Student: How can an antibody grip a site where greasy side chains and exposed backbone lie among arginines? The target is the POTRA domain of the cell division protein FtsQ from Xanthomonas campestris pv. campestris.

Its sequence is: WPLARLRVSGDFKRVPAEELRAVVLPYARSGFFAVKLQDAQDAIARLPWVESAQVRKRWPDVLEVHVVEH

The starting antibody Fv is: VH: QVHLVQSGAEVKEPGSSVTVSCKASGGSSSNLDISWVRQAPGQGLEWMGGISSVLGTITSAQRFQGRVTFTADESTTTVYMDLSSLRSDDTAVYYCARHMNIYTIYPDGATPTSMDSWGQGTLVTVSS VL: EIVMTQSPATLSLSSGERATLSCRASRSIITALAWYQQKPGQAPRLLIYDASDRATGFSARFAGSGSGTEFTLTISSLQSEDSAIYYCQQDGYYLPLTFGQGTKVEIK

Co-folded model of the target and the binder:
Amino acid sequence: WPLARLRVSGDFKRVPAEELRAVVLPYARSGFFAVKLQDAQDAIARLPWVESAQVRKRWPDVLEVHVVEH
Amino acid sequence: QVHLVQSGAEVKEPGSSVTVSCKASGGSSSNLDISWVRQAPGQGLEWMGGISSVLGTITSAQRFQGRVTFTADESTTTVYMDLSSLRSDDTAVYYCARHMNIYTIYPDGATPTSMDSWGQGTLVTVSS
Amino acid sequence: EIVMTQSPATLSLSSGERATLSCRASRSIITALAWYQQKPGQAPRLLIYDASDRATGFSARFAGSGSGTEFTLTISSLQSEDSAIYYCQQDGYYLPLTFGQGTKVEIK
């Protein structure tokens, strides 16, 4: 089951959608059951503007991300 | 807490255009994630599209593409909806509404979601 | 485009009764569902988001539930100030954002 949507929450001034999409895409291609959530979370947390991230999945095709900016 | 104040009611001729303004004040008003929703007399709600400063996007519902334009002036924290080629079935109350800080990112687009603050509405009447 | 269908069209109940409003999506939207309350002459007001999360300023008498295609708004003890039209909306799972046609709640 492909992951088709990313839902992002947090207190943002700007959400760099293309940057988030690019970081998440390799993990999203694994599909809903195979996705390595910790690896996706770590990849998002390495973005320079990200202090922390929490990632979970929501059936059938959503990756949920809560981001805290620096 | 954000407050949205819209421009006043207008009466228009068919074939003309209208501009409705929506000024945000209070709270964190530098964030202009604003959608436009209209309501014809006695009818339900219809999303028209909007502008998101957070996502850097402008989105229009397909049925209004070519007729609606959304713009923003950050210096005055005001957004504008321009609707052209007016016809009698465009008679409605037009609302601006500010989105929460929840966003959906698709492979080919993005949108903010729930609208937690609404303007008072602007009645646009298109004479037949 | 996702069609949102609400029932009943009008719900007329006595004060203190339990109101149950239904909303159906033409395709699954998981929990991407909002409810709005609109009183006569006023703008809509966000009541519920993400199917069950209550917006600030609404009492626990309002409860949202459901997922997939079937959703319910329950008002557990109707008061006179609850008289309004209630709209559901699929809330960004698809574009365009779409609303149901509304359920009018009246107090006898």

Tutor: All structures and binding changes here are computed predictions, not observations. Numbering is sequential along each chain. Antibody residues are labelled heavy or light, and unlabelled ones are the target's. Each candidate is built on and compared with the reference, the best design so far.

Student: Gain, loss or no change from heavy V54E/G109Y?

Tutor: A large predicted loss. Heavy Val54, in CDR-H2, rests against Phe12, Arg14 and Val15, while the heavy Gly109 backbone, in CDR-H3, hydrogen-bonds to Arg21. The candidate cannot be placed reliably, so charge beside hydrophobic residues and bulk replacing glycine are only suspects.

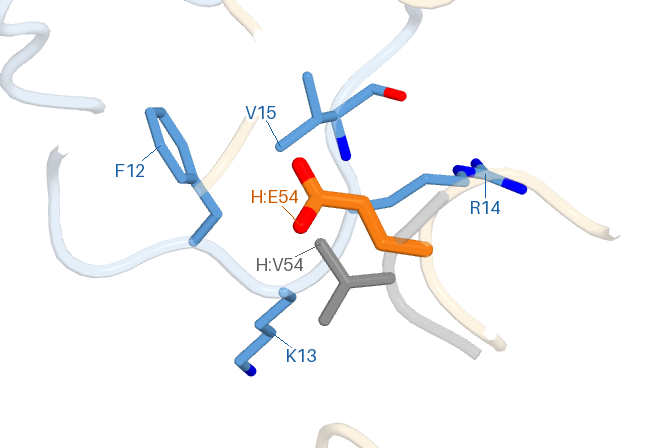
Heavy V54E overlaid on the reference pose near Phe12, Arg14 and Val15, with the old side chain gray, the new orange and target residues blue. In every panel, a dashed line is a polar contact in that particular model; the text follows the consensus of the predictions, so the two can differ.

Student: Is the heavy L55Y/light D50P variant predicted to be the better binder?

Tutor: No, predicted worse. Heavy Leu55 only grazes Val15, but light Asp50, in CDR-L2, forms a salt bridge with Arg58. Proline cannot supply that charge, which may matter, though the new pose is uncertain.

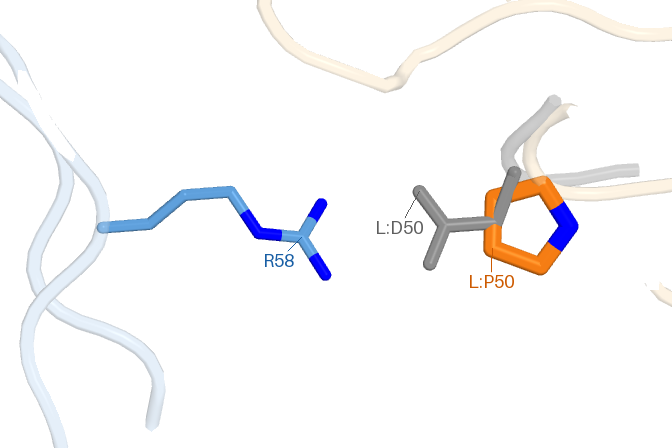
Light D50P overlaid on the reference pose beside Arg58.

Student: How does light D50E/Y94K alter the interaction?

Tutor: It leaves predicted binding about the same. Light Glu50 bridges to Arg5 and Arg7 instead of Arg58, which it still touches. Light position 94 makes no steady contact either way. The pairings shift without clear benefit.

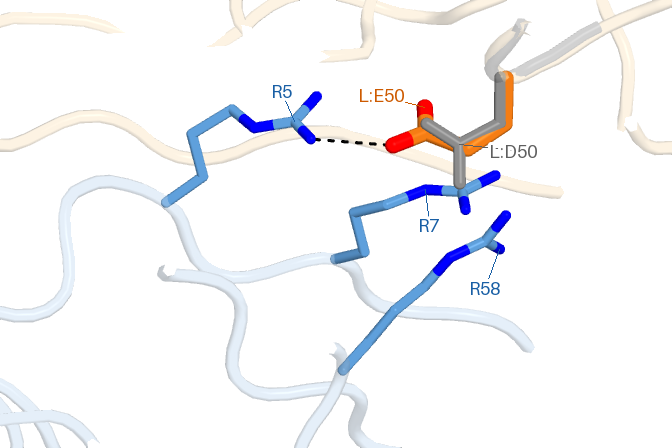
Light D50E near Arg5, Arg7 and Arg58, with the old binder overlaid on the new pose.

Student: Does heavy V54D/T113A favour or disfavour binding?

Tutor: It strongly disfavours predicted binding, and no dependable pose emerges. Heavy Thr113 has no steady contact to lose. Suspicion falls again on an acid at heavy position 54, where it would have to shed water beside Phe12 and Val15.

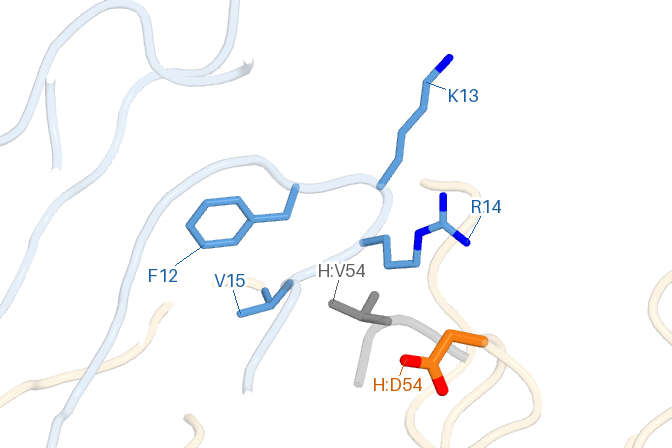
Heavy V54D overlaid on the reference pose near Phe12, Arg14 and Val15.

Student: After heavy I102E/Y103F, does the antibody bind more or less avidly?

Tutor: More avidly, by prediction, so this becomes the reference. In CDR-H3, heavy Ile102 merely lies against Arg7, whereas glutamate forms a salt bridge with it and touches Ser9. Heavy Phe103 keeps the tyrosine's backbone hydrogen bond to Val8 and its contacts with Phe12 and Val15, and adds packing against Val8. Heavy Asn101 also gains contacts with Gly10 and Phe12. Charge pairing and a less polar ring both plausibly help, but their shares cannot be separated.

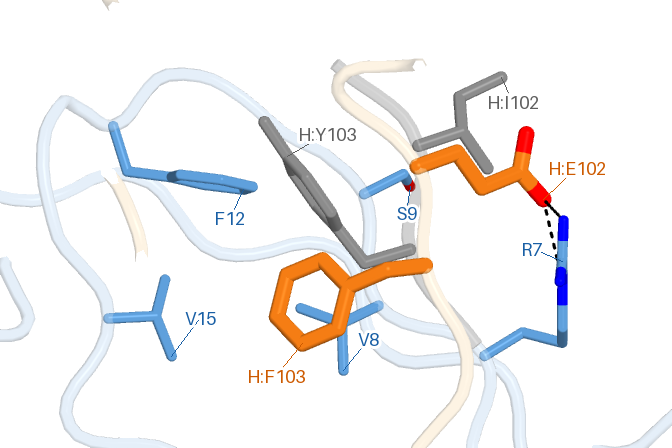
Heavy I102E/Y103F with Arg7, Val8, Ser9, Phe12 and Val15.

Student: Gain, loss or no change from heavy L55F/I105L?

Tutor: A large computed loss. Heavy Leu55 is peripheral, but heavy Ile105 nestles among Leu6, Val8, Ala17, Leu20 and Arg21, pairing its backbone with Leu6. Leucine branches differently and may fit poorly, though no trustworthy pose shows this.

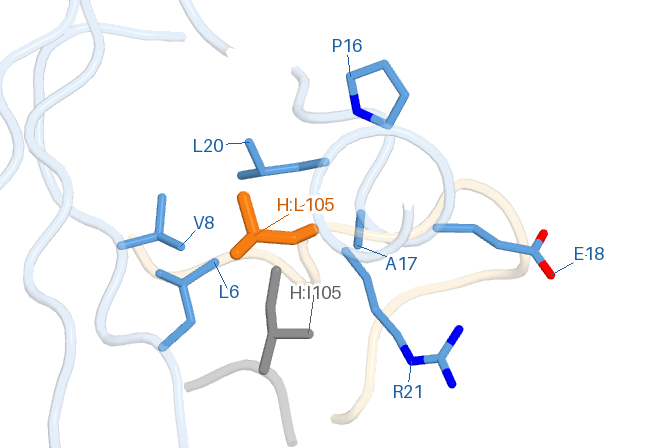
Heavy I105L overlaid on the reference pose among Leu6, Val8, Ala17 and Leu20.

Student: Is heavy E102S/F103A predicted to bind better?

Tutor: No, predicted far worse, with no reliable placement. Serine lacks the charge that pairs with Arg7, and alanine lacks the ring that covers Val8, Phe12 and Val15. Either removal could be costly.

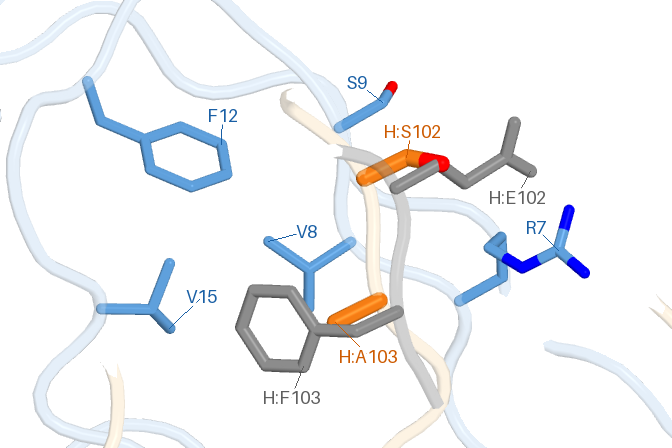
Heavy E102S/F103A with Arg7, Val8, Phe12 and Val15.

Student: How does heavy I105L/light Y49F alter the interaction?

Tutor: The predicted interaction is greatly diminished. Light Tyr49, in the framework, only brushes Arg7, so disturbing the enclosed heavy Ile105 seems the likelier cause. The candidate's pose is too uncertain to check.

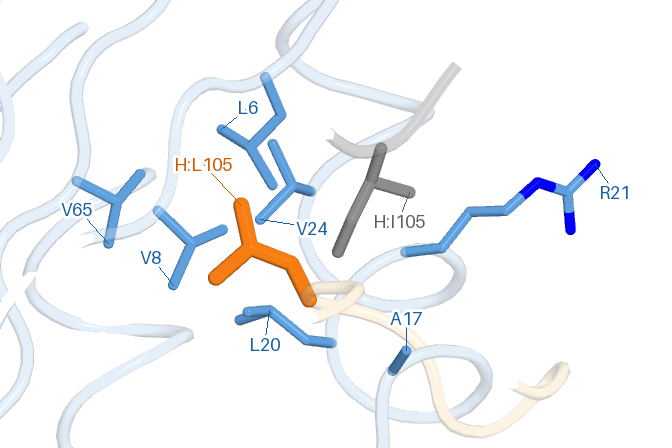
Heavy I105L overlaid on the reference pose near Leu6, Val8, Leu20 and Val24.

Student: Does heavy V54I/P107L favour or disfavour binding?

Tutor: It favours predicted binding and becomes the reference. Heavy Pro107 scarcely reaches Ala4 and Arg21. Leucine settles against Ala4, Leu6 and Leu25, with backbone hydrogen bonds to Ala4 and Arg21. Unlike proline it has a backbone NH, which may help extend the strand pairing.

Heavy Ile54 sits more loosely than valine, losing the Phe12 contact and the backbone bond to Val15. Meanwhile heavy Ser53 bonds to Val15, heavy Ser30 meets Lys13 and heavy Glu74 pairs with Arg14, although light Asp50 loses bridges to Arg5 and Arg58. The contacts point toward the leucine, but neither mutation is tested alone.

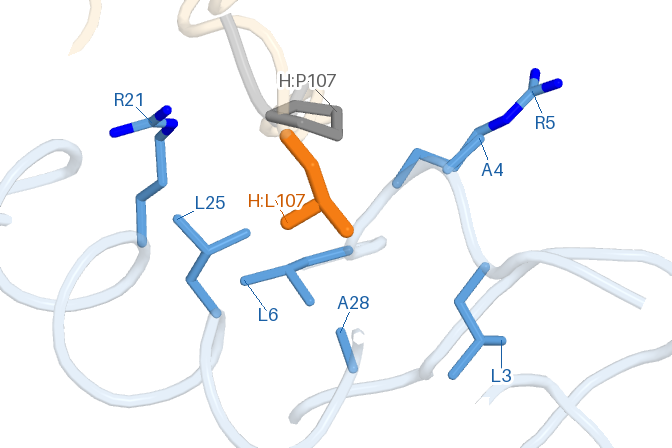
Heavy P107L with Ala4, Leu6, Arg21 and Leu25.

Student: After heavy S30N/I105L, is binding more or less avid?

Tutor: Much less avid, the model suggests. Heavy Asn30, in CDR-H1, loosens the Lys13 contact. Heavy Leu105 keeps its backbone bond but loses Val8 and Ala17, and light Asp50 and light Asp53 both lose salt bridges to Arg7. A small shape change may unsettle the wider interface.

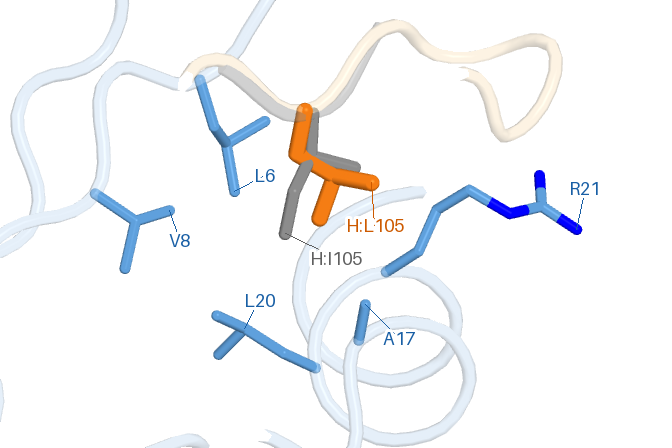
Heavy I105L with Leu6, Val8, Ala17, Leu20 and Arg21.

Student: Gain, loss or no change from heavy A110I/light D53I?

Tutor: A large predicted loss. Heavy Ile110 reaches Ala17, Glu18 and Arg21, where alanine has no steady contact. But light Ile53 forfeits the Arg7 salt bridge, and heavy Glu74 parts from Arg14. The extra packing apparently cannot compensate.

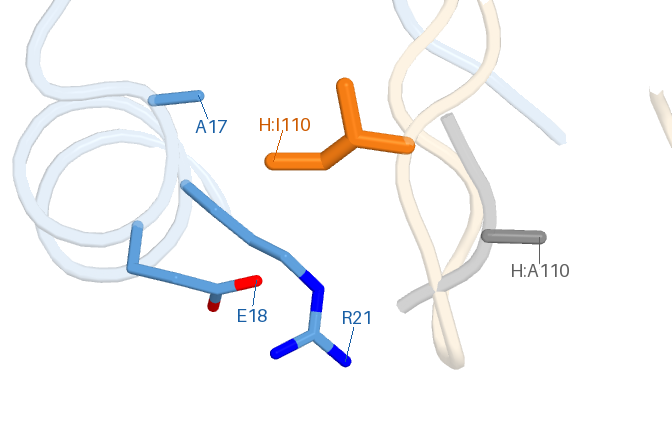
Heavy A110I with Ala17, Glu18 and Arg21.

Student: Is heavy I105L/light D53I predicted to be the better binder?

Tutor: No, predicted far worse. Heavy Leu105 loses Val8, heavy Leu107 loses Leu6, and Arg7 loses both light-chain salt bridges. Poorer packing and lost charge pairing may both contribute.

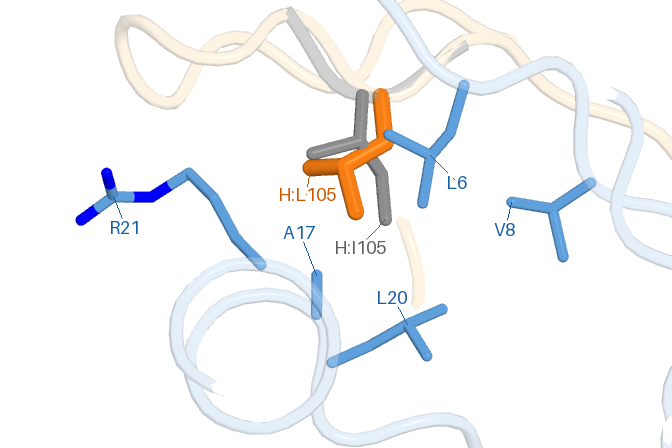
Heavy I105L among Leu6, Val8, Ala17, Leu20 and Arg21.

Student: How does heavy I105L/T111A alter the interaction?

Tutor: The modelled interaction is sharply diminished. Heavy position 111 gives up only a glancing touch on Ala17, while heavy Leu105 again misses Val8. The bridge from heavy Glu74 to Arg14 also disappears.

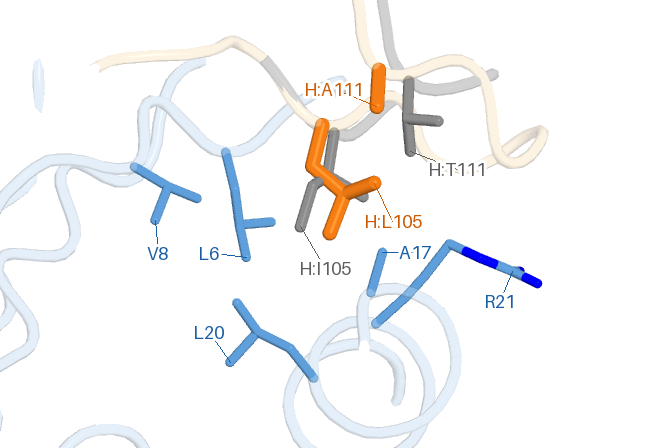
Heavy I105L/T111A with Leu6, Val8, Ala17, Leu20 and Arg21.

Student: Does heavy I105L/A110I favour or disfavour binding?

Tutor: It strongly disfavours binding in the prediction. Heavy Leu105 retains Leu6 and Arg21 but loses Val8, Ala17 and Leu20, and heavy Ile110 merely skims Ala17 and Arg21. Nearby bulk seems no substitute for a well-filled pocket.

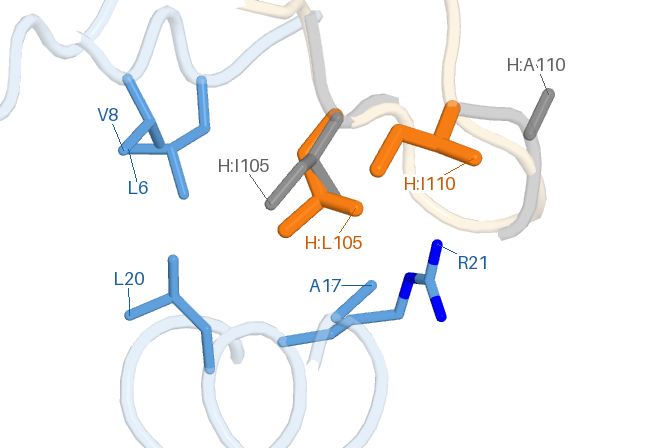
Heavy I105L/A110I with Leu6, Val8, Ala17, Leu20 and Arg21.

Student: After heavy L107Y/light D53N, does the antibody bind more or less avidly?

Tutor: Less avidly, by prediction. Heavy Tyr107 still touches Ala4 and Leu25 and bonds to the Leu3 backbone, but loses Leu6 and the backbone bonds to Ala4 and Arg21. Neutral light Asn53 drops the Arg7 bridge. Either change could explain the decline.

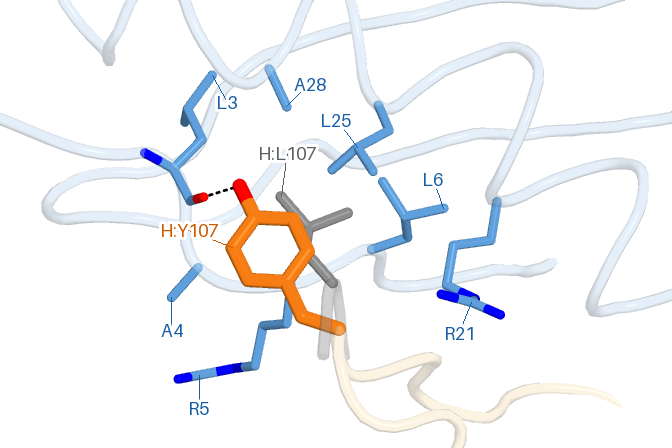
Heavy L107Y with Leu3, Ala4, Leu6 and Leu25.

Student: Gain, loss or no change from heavy S30N/light A55F?

Tutor: Essentially no predicted change, so the reference stays. Heavy Asn30 touches Lys13 as serine does, and light position 55 has no steady contact before or after. This tolerance suggests that leucine drives the loss in heavy S30N/I105L.

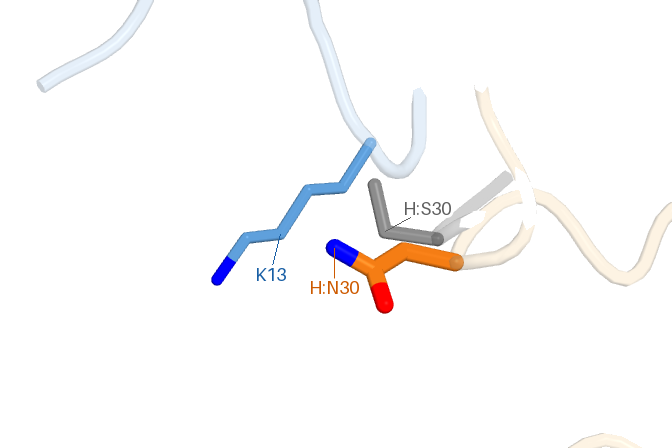
Heavy S30N beside Lys13.

Student: Is heavy N101G/I105L predicted to bind better?

Tutor: No, predicted far worse. Glycine at heavy position 101 gives up the Phe12 contact and may loosen the loop. Heavy Leu105 again lacks Val8, and heavy Leu107 loses its backbone bond to Ala4.

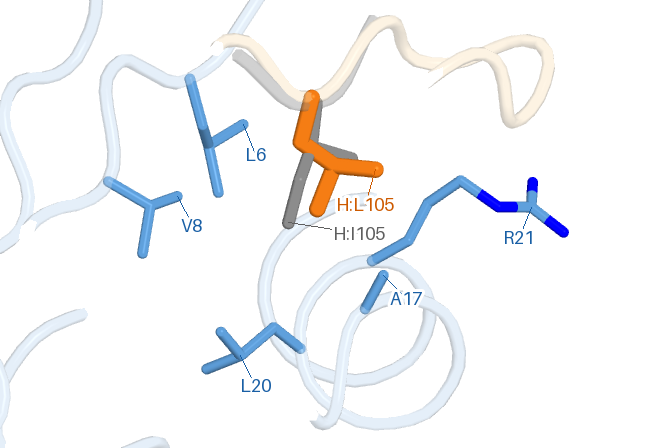
Heavy I105L beside Leu6, Val8, Ala17, Leu20 and Arg21.

Student: How does heavy Y106Q/light Y49F alter the interaction?

Tutor: The computed interaction is greatly diminished. Heavy Tyr106 lies against Arg5, which glutamine hardly reaches. Light Phe49 packs more closely against Arg7, but heavy-chain contacts with Lys13, Arg14 and Val15 are lost. An aromatic face suits arginine, so losing that ring may matter, though light Y49F is never tested alone.

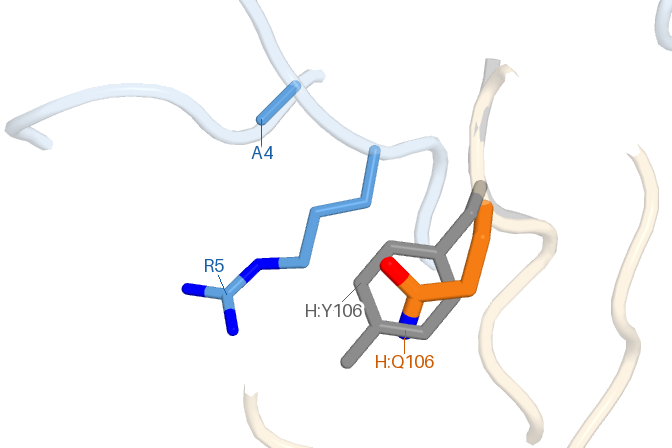
Heavy Y106Q with Ala4 and Arg5.

Student: Which design comes out best overall?

Tutor: The one carrying heavy V54I/I102E/Y103F/P107L. It is predicted to bind far better than the start, with moderate confidence in its modelled interface.

Its sequence is: VH: QVHLVQSGAEVKEPGSSVTVSCKASGGSSSNLDISWVRQAPGQGLEWMGGISSILGTITSAQRFQGRVTFTADESTTTVYMDLSSLRSDDTAVYYCARHMNEFTIYLDGATPTSMDSWGQGTLVTVSS VL: EIVMTQSPATLSLSSGERATLSCRASRSIITALAWYQQKPGQAPRLLIYDASDRATGFSARFAGSGSGTEFTLTISSLQSEDSAIYYCQQDGYYLPLTFGQGTKVEIK

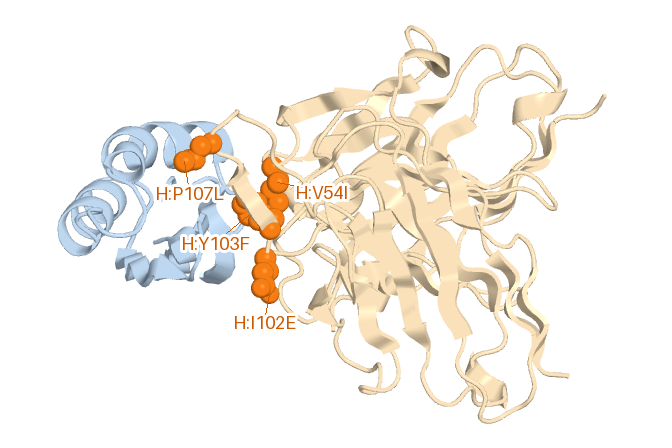
The whole final complex, with the target pale blue, the binder pale orange and side chains that differ from the start as orange spheres.

Student: What does this target want from a binder?

Tutor: The predictions favour a CDR-H3 that runs along the target's strand, with the backbone at heavy positions 103, 105 and 107 bonded to Val8, Leu6 and Ala4. Their preferred side chains are hydrophobic: phenylalanine at 103 against Phe12 and Val15, isoleucine at 105 between strand and helix, and leucine at 107 reaching Leu25. Around that core, they favour heavy Tyr106 against Arg5 and acids facing other arginines: heavy Glu102, light Asp50 and light Asp53 at Arg7, and heavy Glu74 at Arg14.

Because the mutations come in pairs, individual blame is inferred. The clearest thing to avoid is heavy I105L: every candidate carrying it is predicted far worse, and wherever a pose is available the leucine misses Val8. The predictions also discourage acids at heavy position 54, removing the rings at heavy positions 103 and 106, and neutralising the acids around Arg7.